# Shaping an antibody against a polymer-forming cytoskeletal protein

An arginine stands out from a row of β-strands, with acidic side chains nearby. It belongs to our target, a polymer-forming cytoskeletal protein from an Armatimonadota bacterium, and our binder is an antibody Fv.

Target sequence: MRHSRAGERMAILKRGGLAAGQADTLIGKHSAFDGKLKATGSVRIEGSFRGELTGDANIVIGDSGRVEANMQGKNIILAGEVRGNITASGRTEITASGKLYGDLKTKSLVIDDGAVFQGACITEETTRVSSPKQDVA

Starting design: VH: QVQLQQPGAELVKPGASVKVSCKASGYSFTFYAIYWVKQRPGQGLEWIGRIGMVSGNTNYNQKFKGKATLTVDKSSSTAYMQLSSLTSEDSAVYYCAIEDMRFFSGLEYWGQGTSVTVSS VL: DIVMTQSQKFMSTSVGDRVSVTCKASQNVYGFVAWYQQKPGQSPKALIYSANKRYSGVPDRFTGSGSGTDFTLTISNVQSEDLAEYFCQQYLRQTTTFGAGTKLELK

Every structure and every change in binding here is a computational prediction, unconfirmed by experiment. HC and LC mark the binder's heavy and light chains, each numbered sequentially.

At the start, that arginine, target R50, forms a salt bridge with HC E99 and lies against HC F104, while the binder's own HC R50 pairs with target E68. The light chain covers target R83, Y101 and Q118. Each round alters the working design, the best one so far.

## Round 1: LC G31→K

Quick sanity check on LC G31→K: gain, loss, or wash?

Result: A predicted gain, and the working design takes the lysine. Glycine at this CDR-L1 position has no lasting contact. Lysine forms a salt bridge with target E81 and rests against target Y101, and either could help. LC R93 also settles against target R83.

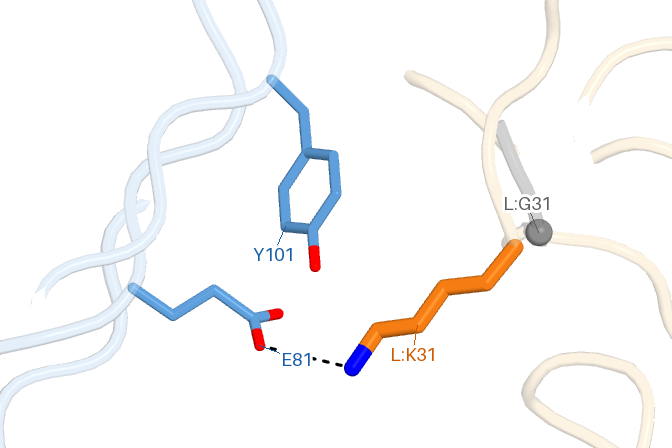
LC G31→K beside target E81 and Y101, with the old residue gray, the new one orange and the target blue. Here and below, any dashes link polar atoms that lie close in one sampled model; the text goes by what most predictions agree on, which may be fewer bonds.

## Round 2: HC R102→L

Is binding lower or higher after HC R102→L?

Result: Neither; predicted binding is essentially the same, so arginine stays. Both residues hydrogen-bond to target S48 through the CDR-H3 backbone, which may be why the side chain can lose its charge without consequence.

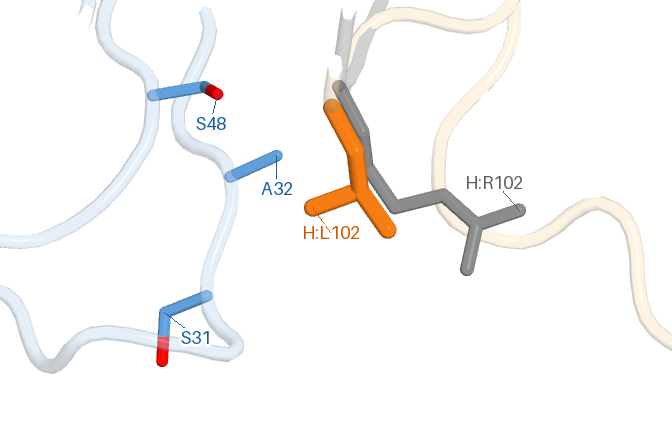
HC R102→L with target S31, A32 and S48.

## Round 3: HC N57→M / LC R93→N

Following HC N57→M / LC R93→N, how does the binder compare with the working design?

Result: It is predicted to bind far worse, and both replacements are dropped. The binder adopts a different pose. In CDR-H2, HC 57 loses its hydrogen bond to the backbone of target D34, and the methionine lands on target D103, L104, K105, A120 and I122. In CDR-L3, LC 93 leaves target R83. Either replacement could be responsible.

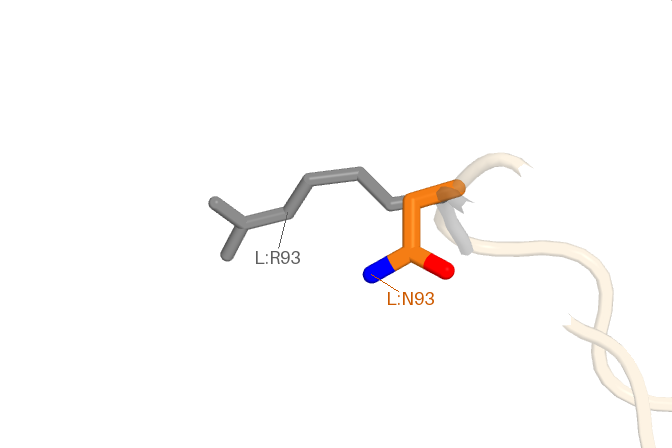
LC R93→N, with the earlier binder superimposed on the new pose.

## Round 4: HC R102→K / HC F104→Y

Does HC R102→K / HC F104→Y strengthen or weaken the complex?

Result: It weakens the modelled complex, so neither is kept. HC 102 trades its bond with target S48 for one to the backbone of target K29. The tyrosine stays on target R50, bonds to the backbone of target F49 and reaches target R66 and R83, but leaves target E68. Even conservative replacements can rearrange a loop's contacts.

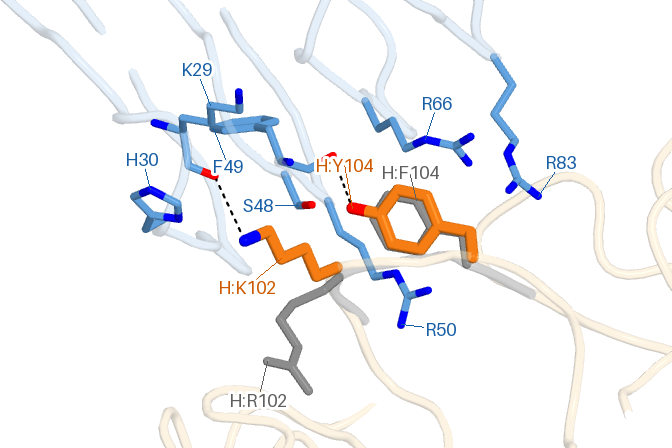
HC R102→K / HC F104→Y among target K29, S48, F49, R50, R66 and R83.

## Round 5: HC R102→H / LC R93→M

Gain, loss, or wash for HC R102→H / LC R93→M?

Result: A computed gain, and both are carried forward. Histidine preserves the backbone bond to target S48, and HC M101 adds another. Where LC R93 meets only target R83, methionine spreads over target E68, A69, R83 and G84. A neutral, flexible chain plausibly suits the target arginine better than a second positive charge, though the credit cannot be divided between the replacements.

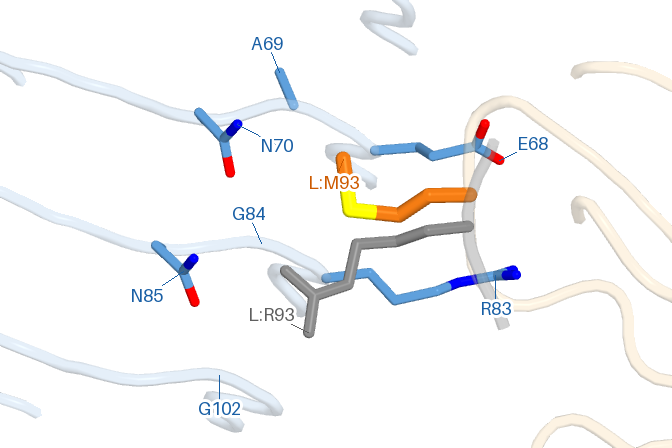
LC R93→M with target E68, A69, R83 and G84.

## Round 6: HC A33→S

After HC A33→S, is binding higher or lower?

Result: Neither, by prediction, and alanine remains. This CDR-H1 alanine only grazes target R50, whereas serine hydrogen-bonds to it, and HC R50 gains a salt bridge with target D34. The new polar contacts may only repay the cost of shedding water.

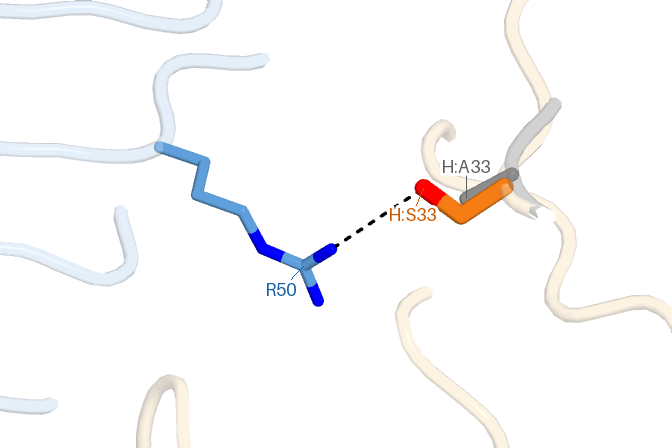
HC A33→S next to target R50.

## Round 7: HC F103→W

How does a binder carrying HC F103→W compare with the working design?

Result: It is expected to bind worse and is set aside. Phenylalanine brushes target R83, while tryptophan finds no stable partner. HC M101 loses its bond to target S48, and HC F31 comes off target S31, suggesting that the larger ring disturbs its neighbors.

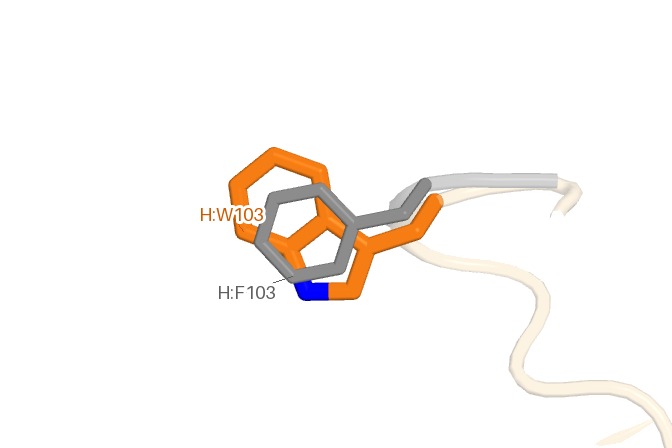
HC F103→W in close-up.

## Round 8: HC F31→Y / LC Y30→A

Is the complex stronger or weaker with HC F31→Y / LC Y30→A?

Result: Weaker in the model, so the working design stands. HC 31 keeps target A32 but loses target S31, and LC 30 keeps target Y101 but loses target Q118. LC K31 and LC M93 also shed contacts. Thinner packing is a likely cause, but this round cannot separate the two replacements.

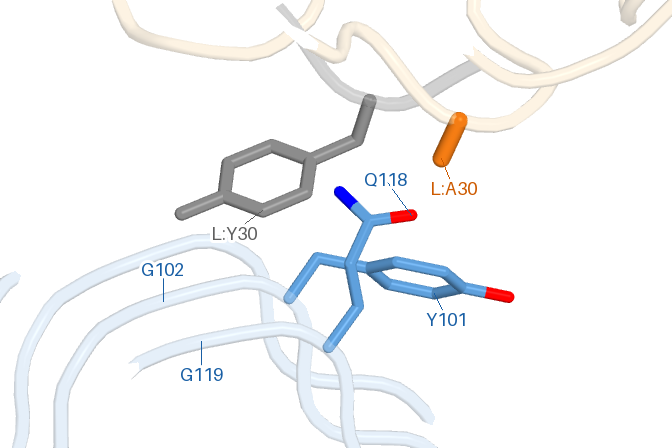
LC Y30→A with target Y101, G102, Q118 and G119.

## Round 9: HC F31→S / HC F103→T

A quick check on HC F31→S / HC F103→T: gain, loss, or wash?

Result: A predicted gain, and both enter the working design. Serine gives up the ring's packing against target S31 and A32, merely skimming the latter. HC 103 swaps a faint touch on target R83 for one on target R66. Those contacts do not explain the gain, but HC M101 now reaches target R50, so perhaps less bulk lets CDR-H3 settle.

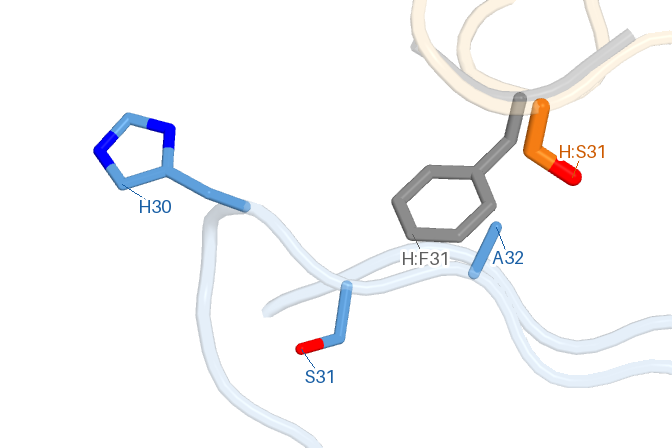
HC F31→S beside target H30, S31 and A32.

## Round 10: HC T103→Y

Does HC T103→Y leave binding lower or higher?

Result: Predicted binding is lower, and threonine stays. A glancing contact with target R66 becomes an equally slight one with target S48. As with tryptophan, a large ring here seems to take up room and give little back.

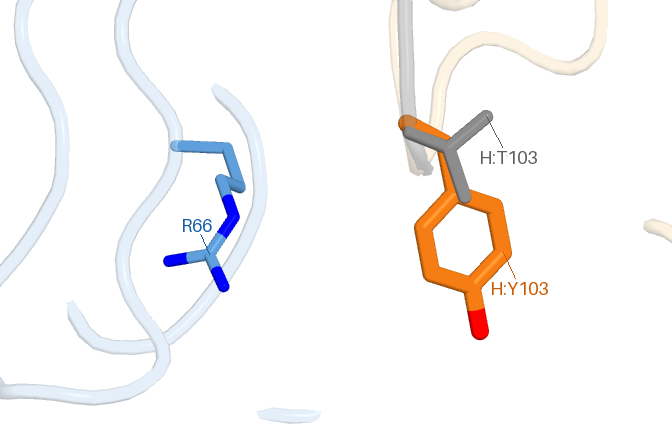
HC T103→Y near target R66.

## Round 11: LC K31→P

Following LC K31→P, how does the binder measure up to the working design?

Result: It is predicted to bind comparably, and lysine is retained. Proline loses the salt bridge with target E81 but still lies against target Y101, while LC M93 regains target E68. Lysine's advantage over glycine may therefore owe more to packing or a less floppy loop than to charge.

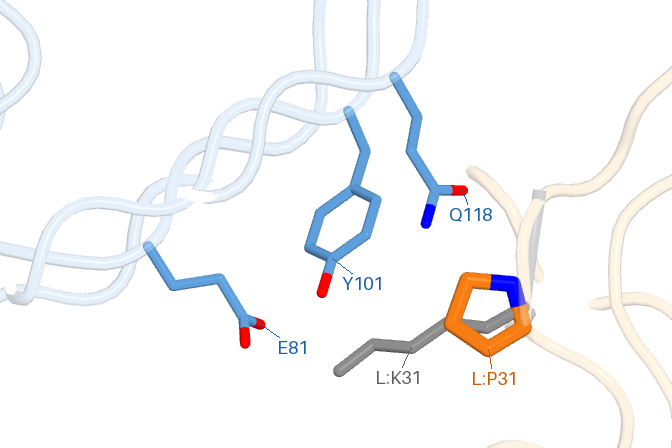
LC K31→P with target E81, Y101 and Q118.

## Round 12: HC R50→K / LC Y30→A

Does HC R50→K / LC Y30→A weaken or strengthen the complex?

Result: It greatly weakens the computed complex, and both are discarded. The CDR-H2 lysine still pairs with target E68 but no longer presses against target R50, perhaps because it lacks arginine's flat end group. The alanine loses target G102 and Q118. Both chains thus surrender packing at once.

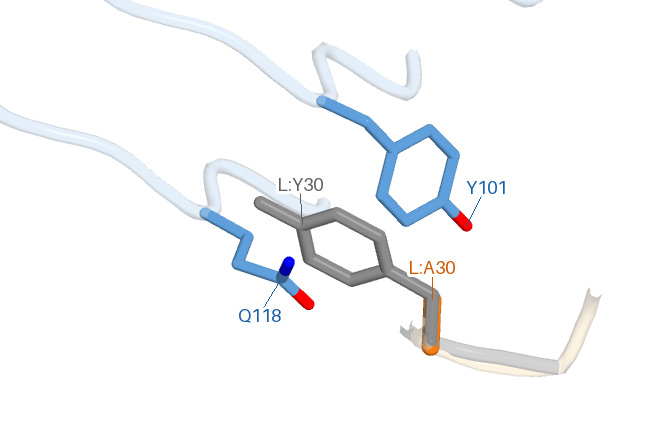
LC Y30→A near target Y101 and Q118, with the earlier binder overlaid on the new pose.

## Round 13: HC M101→L / HC S105→N

Is HC M101→L / HC S105→N a gain, a loss, or a wash?

Result: A predicted wash, so neither is adopted. Methionine lies on target D34 and R50 and bonds through its backbone to target S48, whereas leucine only brushes target A32, S48 and R50. HC 105 has no lasting contact in either form. The contacts do not explain why so little changes.

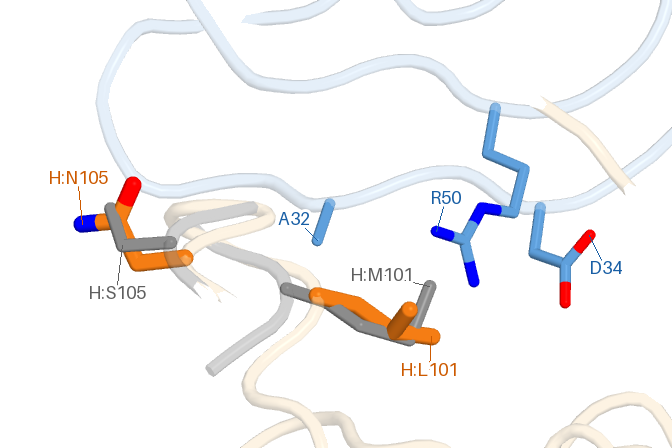
HC M101→L / HC S105→N with target A32, D34 and R50.

## Round 14: LC Y30→A

Is binding lower or higher after LC Y30→A alone?

Result: Lower, as modelled, and tyrosine stays. Alanine touches target Y101 but cannot span to target G102 and Q118. LC N28 gains hydrogen bonds to target Q118, yet HC N57 and HC F104 lose contacts, so the ring may help seat the whole Fv. This replacement probably contributes to the losses in rounds 8 and 12.

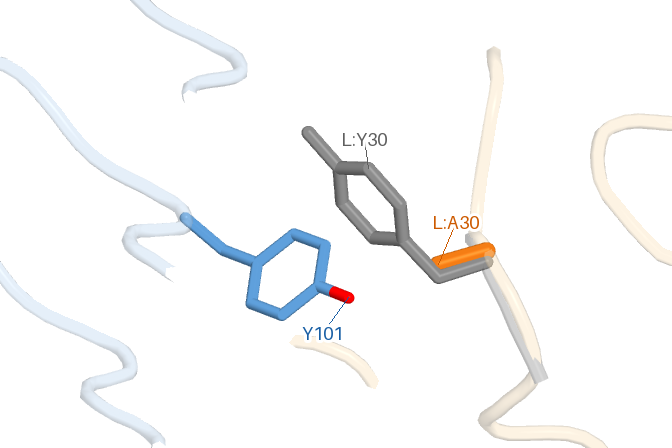
LC Y30→A beside target Y101, with the earlier binder superimposed on the new pose.

## Round 15: HC Y35→D / LC F32→Y

With HC Y35→D / LC F32→Y, how does the binder compare with the working design?

Result: It is predicted to bind far worse, and neither is kept. LC Y32 retains target R83 and Y101 and adds a hydrogen bond to target E81. HC 35 loses its light touch on target R50, and the salt bridge between HC R50 and target E68 breaks. Aspartate may upset that cluster of charges, though it is not tested alone.

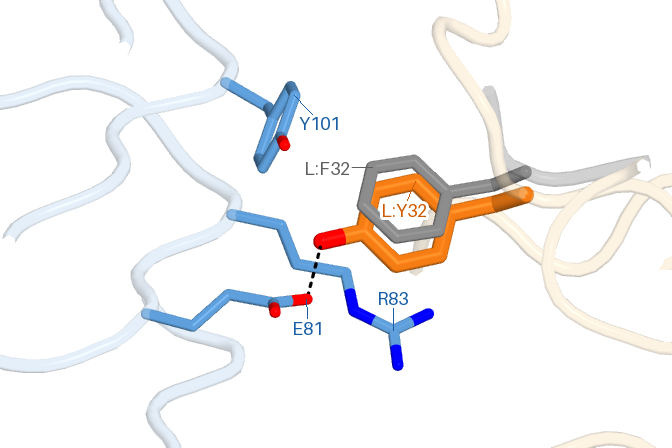
LC F32→Y with target E81, R83 and Y101.

## The final design and what the target wants

The best design combines HC F31→S / HC R102→H / HC F103→T / LC G31→K / LC R93→M. It is predicted to bind far better than the start, and its interface is modelled with confidence.

Final design: VH: QVQLQQPGAELVKPGASVKVSCKASGYSFTSYAIYWVKQRPGQGLEWIGRIGMVSGNTNYNQKFKGKATLTVDKSSSTAYMQLSSLTSEDSAVYYCAIEDMHTFSGLEYWGQGTSVTVSS VL: DIVMTQSQKFMSTSVGDRVSVTCKASQNVYKFVAWYQQKPGQSPKALIYSANKRYSGVPDRFTGSGSGTDFTLTISNVQSEDLAEYFCQQYLMQTTTFGAGTKLELK

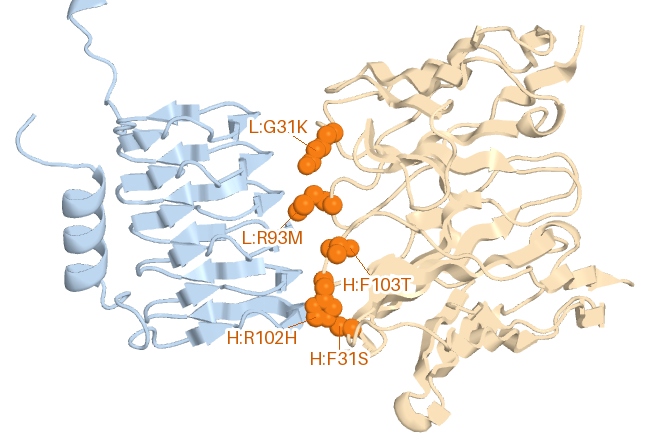
The whole final complex, with the target pale blue, the binder pale orange and the changed side chains as orange spheres.

Around target R50 and E68, the predictions favor designs that keep the complementary charges of HC E99 and HC R50, with HC F104 lying across both target residues. The small polar HC S55 and HC N57 hydrogen-bond to target D34. HC 101 and HC 102 hold target S48 through their backbones and tolerate some variety in side chain.

On the light chain, the predictions favor packing around target Y101, from the rings of LC Y30 and LC F32 and from lysine or proline at LC 31. Target R83 takes backbone bonds from LC Y91 and LC L92, with neutral LC M93 alongside.

They also favor small polar residues at HC 31 and HC 103, taken together. They argue against large rings at HC 103, against trimming LC Y30 to alanine and, on the evidence of paired replacements only, against disturbing HC Y35, HC R50, HC N57 or HC F104.